# Designing a minibinder for a fungal GRAM domain

The target was the GRAM domain of sterol 3-beta-glucosyltransferase from Glomerella lagenarium.

Target sequence: RFRAHFALPETEKLQATYFGHILRVLPLYGKIYISDKSFCFRSLLPGTRTKLILPLKDIENVDKEKGFRFGYSGLVVVIRGHEEIFFEFGQAEVRDDCAVTLLQ

The binder was a helical protein of 71 residues.

Starting design: NRAFEILEAFADYLEAMAGGDEEAKRYVNHYRSVLKEARASDMEEEDLKGLLQQVFSDMKMLLAYLERKNQ

Computed backbone of the complex, before any changes:
């Protein structure tokens, strides 16, 4: 479950999950988990072991963008003192719902 | 298995549509690799469905791009 994937405290409450991918050279397909304190991502493929845990307090801004490829719906997560992370979603509705959840 | 057969056939179609577009071919090869790994995996059904839906959505967008380019 959520906590087992990220080794997070039992007190963190999962609020939503979304399927989406991080754009690097090629899309890294994964699942996004948003709790009351964290924004987390894990890749779905067992050969790729990418996990990301971002405290919500470290997220400076969330920008909706046109995706890098083919007209995807993009979401740029801006991290205080860090790089931007670019996510893509197959549907704008999913991207928008993710952004709303992050801004709560 | 029917979902994998459908998506693999879609990849074949996309490769034919790509022609000499090497970037598009890289995406097609990526989709095939993802599908091969997913087929061999033991991931939970919810995660598998989500993964395949993401790949399918990506393939549909590549198709739309190729259709516009080939007009």
């Amino acid at each position: 479950r959520f906590r087992a994937h990220f080794a997070l405290p039992e007190t963190e409450k999962l609020q939503a999950t979304y399927f989406g991918h991080i754009l690097r050279v090629l899309p890294l397909y994964g699942k996004i988990y948003i709790s009351d304190k964290s924004f987390c991502f894990r890749s779905l493929l067992p050969g790729t072991r990418t996990k990301l845990i971002l405290p919500l307090k470290d997220i400076e801004n969330v920008d909706k963008e046109k995706g890098f490829r083919f007209g995807y719906s993009g979401l740029v997560v801006v991290i205080r003192g860090h790089e931007e992370i670019f996510f893509e979603f197959g549907q704008a509705e999913v991207r928008d719902d993710c952004a709303v959840t992050l801004l709560q | 298995n029917r979902a994998f057969e459908i998506l693999e056939a879609f990849a074949d179609y996309l490769e034919a549509m790509a022609g000499g577009d090497e970037e598009a071919k890289r995406y097609v090869n990526h989709y095939r690799s993802v599908l091969k790994e997913a087929r061999a995996s033991d991931m939970e059904e919810e995660d598998l469905k989500g993964l395949l839906q993401q790949v399918f959505s990506d393939m549909k967008m590549l198709l739309a791009y190729l259709e516009r380019k080939n007009q």

The site on the target centred on strands carrying Phe19, Gly20 and Tyr29. On one side lay the basic Lys31 and Arg42 and a hydrophobic loop of Leu44, Leu45 and Pro46. On the other, loops presented Leu26, Arg69, Phe70, Tyr72 and Gly90. The binder covered this surface with its second and third helices.

All structures and outcomes here are a model's predictions, plausible but untested by experiment.

## The central strands and their edges

Round 1 applied Y27D+V55W+D58W to the starting design, and the combination was predicted to be tolerated, with no clear gain. In helix 2, Asp27 gave up the tyrosine's packing against target Leu26 and Pro27 but formed a salt bridge with Arg69. In helix 3, Trp55 reached target Leu45 as well as Tyr29. Trp58 exchanged the aspartate's polar links to target Tyr29, Tyr72 and Arg69 for broad packing that included His21 and Phe89. Gains and losses may have cancelled, and the starting design remained the running best.

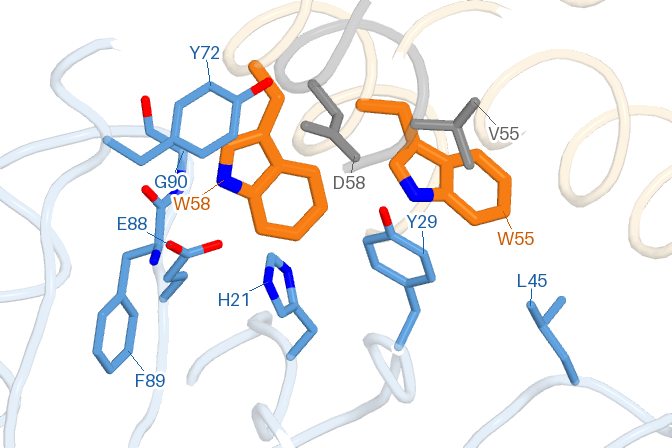
D58W and V55W are shown with old side chains in gray, new ones in orange, and target residues, including His21, Tyr29, Leu45 and Tyr72, in blue. These views use one predicted model apiece and draw its polar contacts as dashes; the text counts only contacts that most of the models share.

Round 2 tried Q54Y, which left the design about as likely to bind, by the model. Gln54, in helix 3, had rested against target Phe19 and Tyr29 and hydrogen-bonded to the backbone of Gly20 and Gly30. The tyrosine could not be placed reliably, so its contacts offered no explanation. It was not kept.

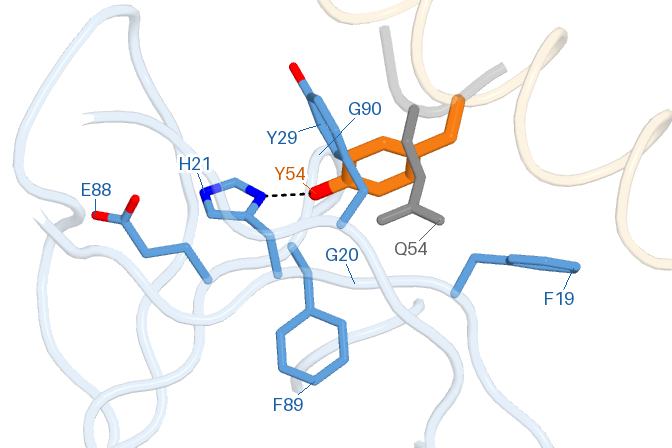
Q54Y is shown near target Phe19, Gly20, His21 and Tyr29.

In round 3, E46W was predicted to be harmless but no improvement. Glu46, early in helix 3, had formed a salt bridge with target Lys31, whereas tryptophan lay against that lysine and Phe19. The added packing perhaps compensated for the lost charge pair. The running best kept its glutamate.

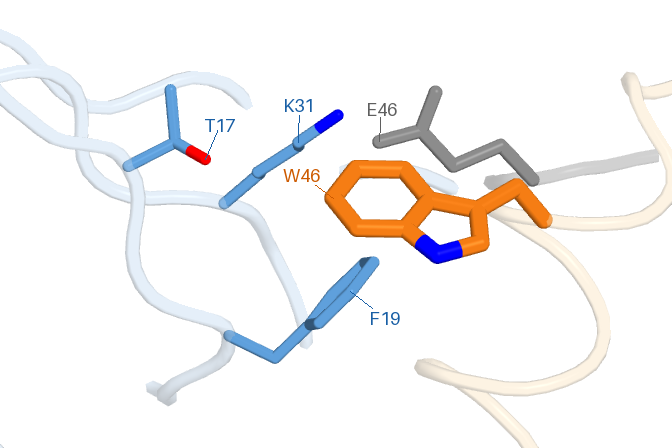
E46W is shown beside target Thr17, Phe19 and Lys31.

Round 4 combined S41A+Q54M+M61K and was predicted to improve binding. Ala41, in a binder loop, touched target Pro46 as serine had. Met54 kept the packing against target Phe19, Gly20 and Tyr29 without glutamine's hydrogen bonds. Further along helix 3, Lys61 retained methionine's contacts with target Tyr72 and Gly90, reached Phe70, and hydrogen-bonded to the backbone of Gly71 and Gly90. Lysine can suit such loops because its hydrocarbon stem packs while its amino group meets exposed carbonyls, but this round could not apportion credit. All three mutations entered the running best.

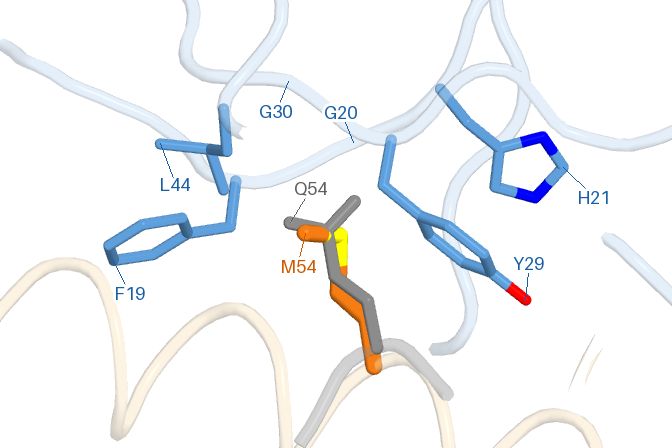
Q54M is shown among target Phe19, Gly20, Tyr29 and Gly30.

## The polar rim

Round 5 introduced D47E, with no predicted change in binding. Like aspartate, the longer glutamate in helix 3 paired with target Lys31 and Arg42 and touched Leu44. This basic patch appeared to accept either acid, and Asp47 stayed.

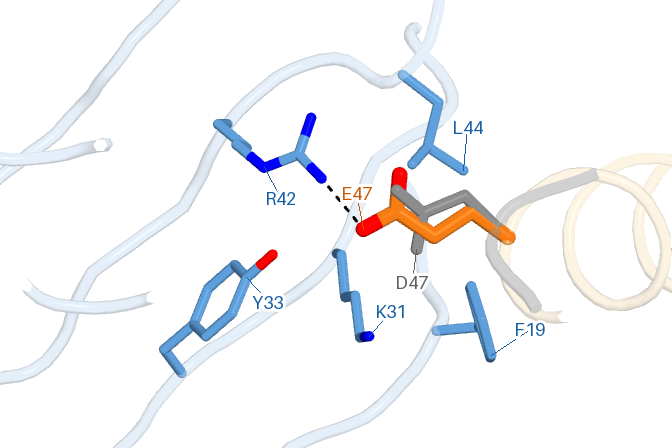
D47E is shown with target Lys31, Arg42 and Leu44.

Round 6 made S57D, which was predicted to be advantageous and was carried forward. Ser57, in helix 3, had only grazed target Gly90, and aspartate made similarly marginal contact with Gln91. A carboxylate can accept a hydrogen bond from glutamine, but none appeared at this stage, so the contacts left the gain unexplained.

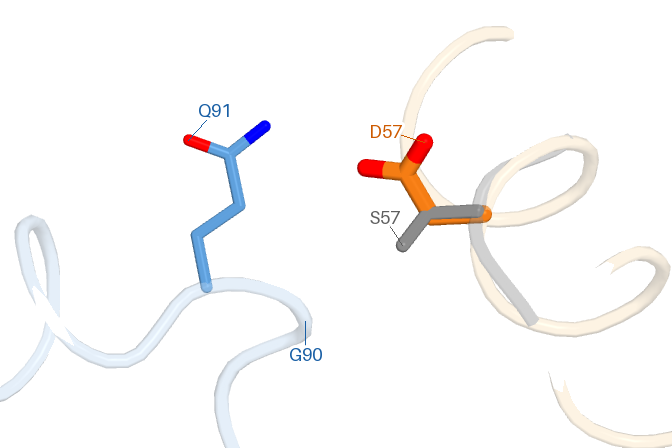
S57D is shown beside target Gly90 and Gln91.

In round 7, E44W was predicted to destabilize the complex and was dropped. Glu44, in a binder loop, had scarcely reached target Arg1, while tryptophan leaned on it. Elsewhere, binder Glu23 lost its salt bridge to target Arg69, and binder Lys61 lost contact with target Gly71. Those shifts, or the removal of an acid near an arginine, may have outweighed the new packing.

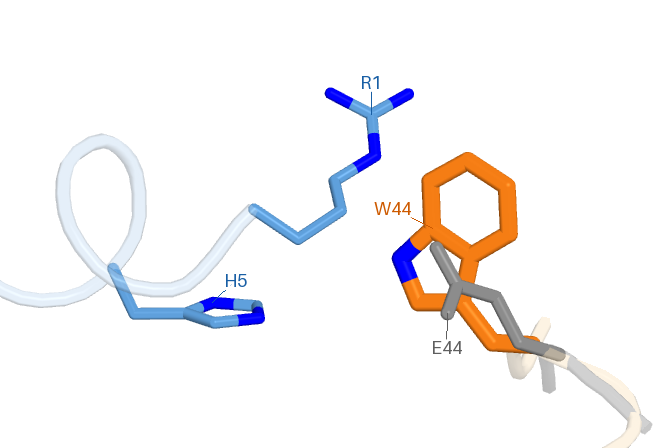
E44W is shown near target Arg1 and His5.

Round 8 brought H30I+D47I+Y65L, a set predicted to be damaging. In helix 2, Ile30 still touched target Leu26 but lost histidine's packing and backbone hydrogen bond with Pro27. Ile47 retained contact with target Leu44 while forfeiting the salt bridges to Lys31 and Arg42. Leu65, late in helix 3, met target Phe70 as tyrosine had. Lost polar pairing was a plausible cause, though no single mutation could be blamed. None was kept.

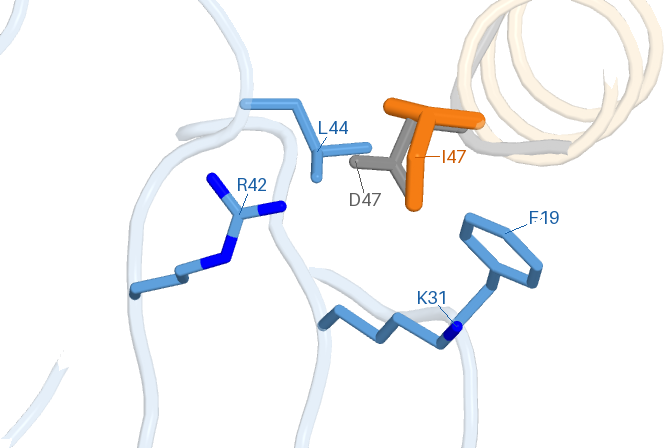
D47I is shown with target Phe19, Lys31, Arg42 and Leu44.

## The aromatic surface and neighbouring loops

Round 9 tested D58H, which was predicted to be neutral. Asp58 had packed against target Tyr29 and Tyr72 and hydrogen-bonded to them. Histidine preserved those interactions, added a hydrogen bond to target His21 and touched Pro27. The richer network brought no evident benefit, and the running best was unchanged.

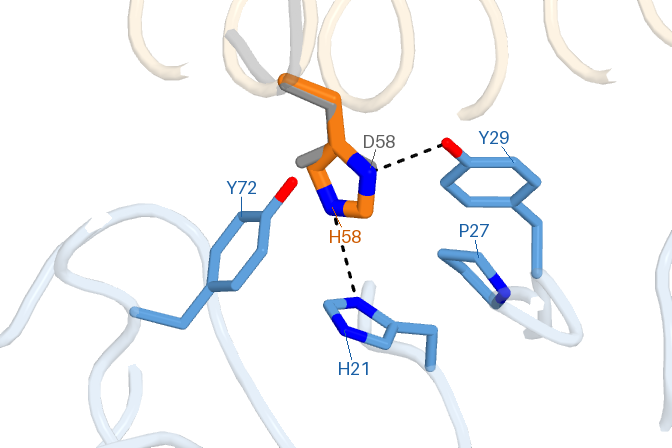
D58H is shown among target His21, Pro27, Tyr29 and Tyr72.

With G50I in round 10, the design became slightly less likely to bind, by the model. Gly50, in helix 3, had hardly met target Phe19. Isoleucine packed against that ring, but binder Glu46 and Asp47 lost their salt bridges to target Lys31. The branched side chain may have disturbed these neighbours, and glycine was retained.

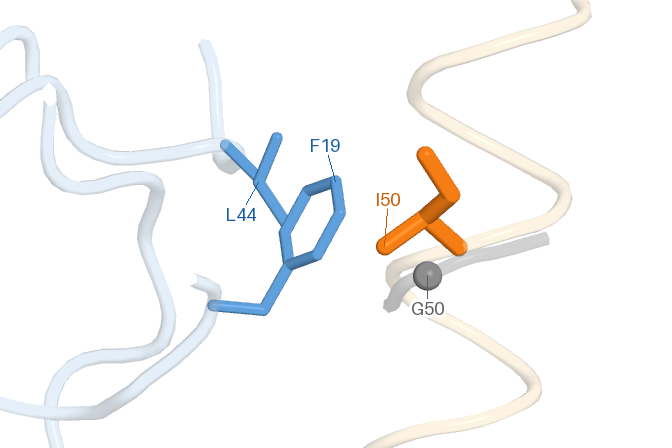
G50I is shown beside target Phe19 and Leu44.

Round 11 tried E37V, which was predicted to be tolerated but was not adopted. Glu37, in helix 2, had lain along target Leu45 and Pro46 and hydrogen-bonded to the backbone of Gly47. The shorter valine only brushed this loop, suggesting that the glutamate's contacts contributed little on balance.

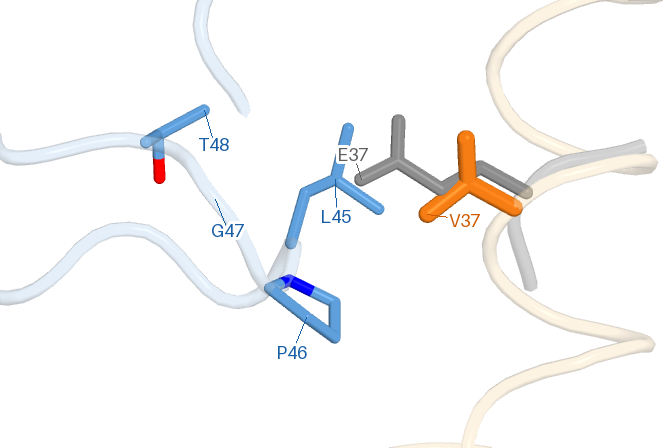
E37V is shown with target Leu45, Pro46, Gly47 and Thr48.

In round 12, D58G was predicted to stabilize the complex greatly, and it joined the running best. Glycine surrendered the aspartate's hydrogen bonds and packing with target Tyr29 and Tyr72, leaving only faint contact with Tyr72. Next door, binder Asp57 gained a hydrogen bond to target Gln91.

Removing the charge alone seemed an insufficient explanation, since histidine had not helped, nor had tryptophan in its combination. One interpretation was that each of these side chains carried a cost in crowding or burial that offset its contacts, whereas glycine let helix 3 settle more comfortably. The contacts alone did not account for so large an effect.

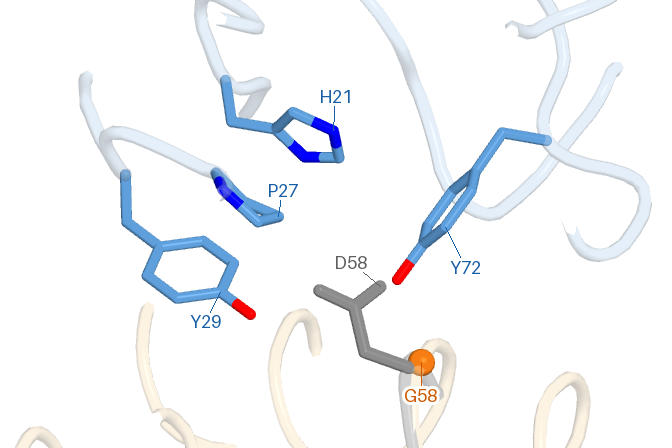
D58G is shown among target His21, Pro27, Tyr29 and Tyr72.

Round 13 substituted L51M and was predicted to impair binding. From helix 3, methionine met the same target residues as leucine: Tyr29, Leu44 and Leu45. Meanwhile, binder Asp57 lost its hydrogen bond to target Gln91. The branched, less flexible leucine may have fitted this hydrophobic patch better, and it stayed.

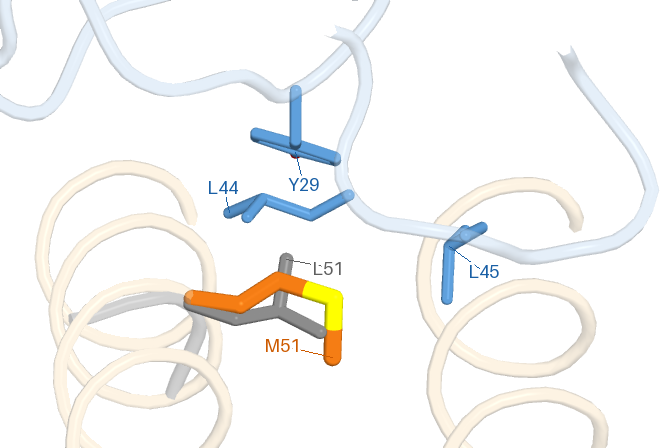
L51M is shown against target Tyr29, Leu44 and Leu45.

Round 14 made the reversion M54Q, which left predicted binding about the same. Glutamine matched methionine's packing and restored the hydrogen bonds to the backbone of target Gly20 and Gly30, perhaps just repaying the cost of burying an amide. Met54 remained, but the tie suggested that round 4 owed its gain more to S41A, M61K or the pair.

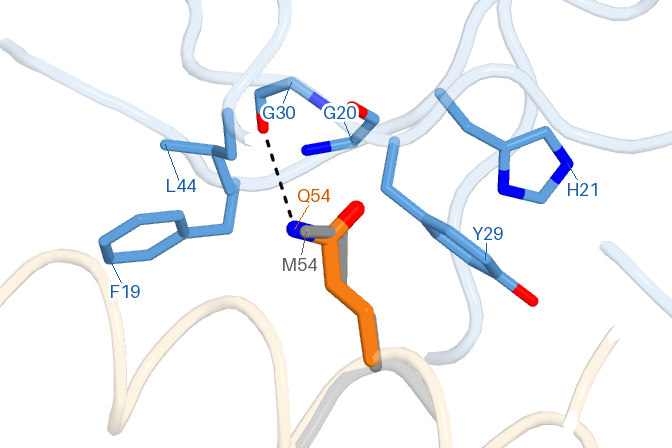
M54Q is shown among target Phe19, Gly20, Tyr29 and Gly30.

In round 15, Y65F was predicted to be harmless, without being helpful. Either ring rested against target Phe70, so the tyrosine's hydroxyl appeared dispensable. The running best kept Tyr65.

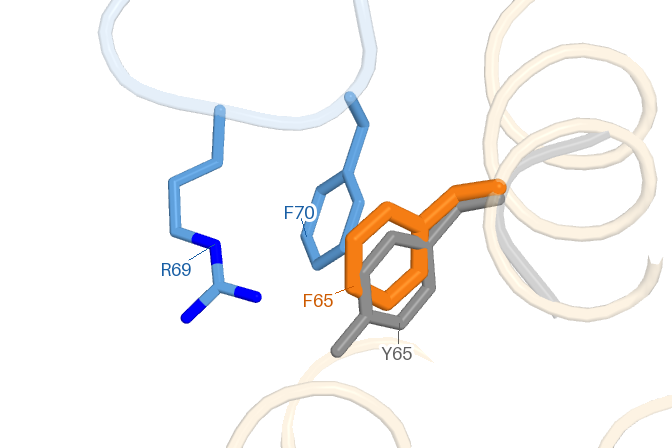
Y65F is shown beside target Arg69 and Phe70.

## The whole interface

The overall best design came from round 12 and carried S41A+Q54M+S57D+D58G+M61K. It was far more likely to bind than the starting design, by the model, and its interface was predicted with confidence.

Final design: NRAFEILEAFADYLEAMAGGDEEAKRYVNHYRSVLKEARAADMEEEDLKGLLQMVFDGMKKLLAYLERKNQ

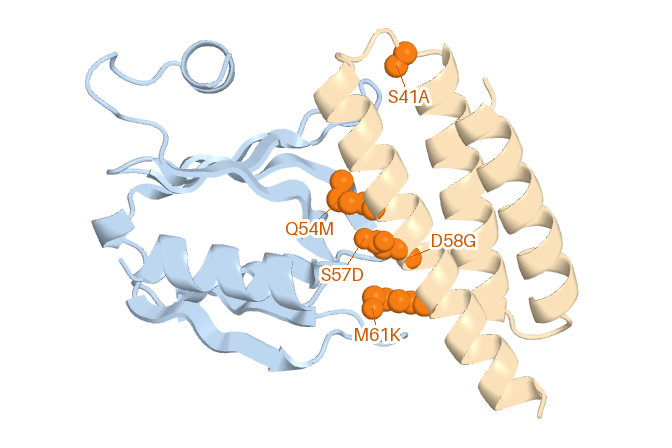
The final complex is shown with the target in pale blue, the binder in pale orange, and side chains that differ from the start as orange spheres.

For this target, the predictions favored a hydrophobic centre, with binder Val34, Leu51 and Val55 over target Tyr29 and the adjoining leucines. Leucine was preferred to methionine at binder position 51, while position 54 accepted methionine, glutamine or tyrosine. Binder Tyr27, Leu62 and an aromatic residue at 65 covered target Phe70. The clearest preference was for glycine at binder position 58, opposite target Tyr72.

Around that centre, the favored designs placed an acid at binder position 47 against target Lys31 and Arg42, and aspartate at 57 near target Gln91. Binder His30 and Lys61 hydrogen-bonded to the target's backbone, although neither position was varied alone. The predictions discouraged tryptophan at binder position 44, the joint replacement of 30, 47 and 65 with aliphatic residues and, more mildly, isoleucine at 50.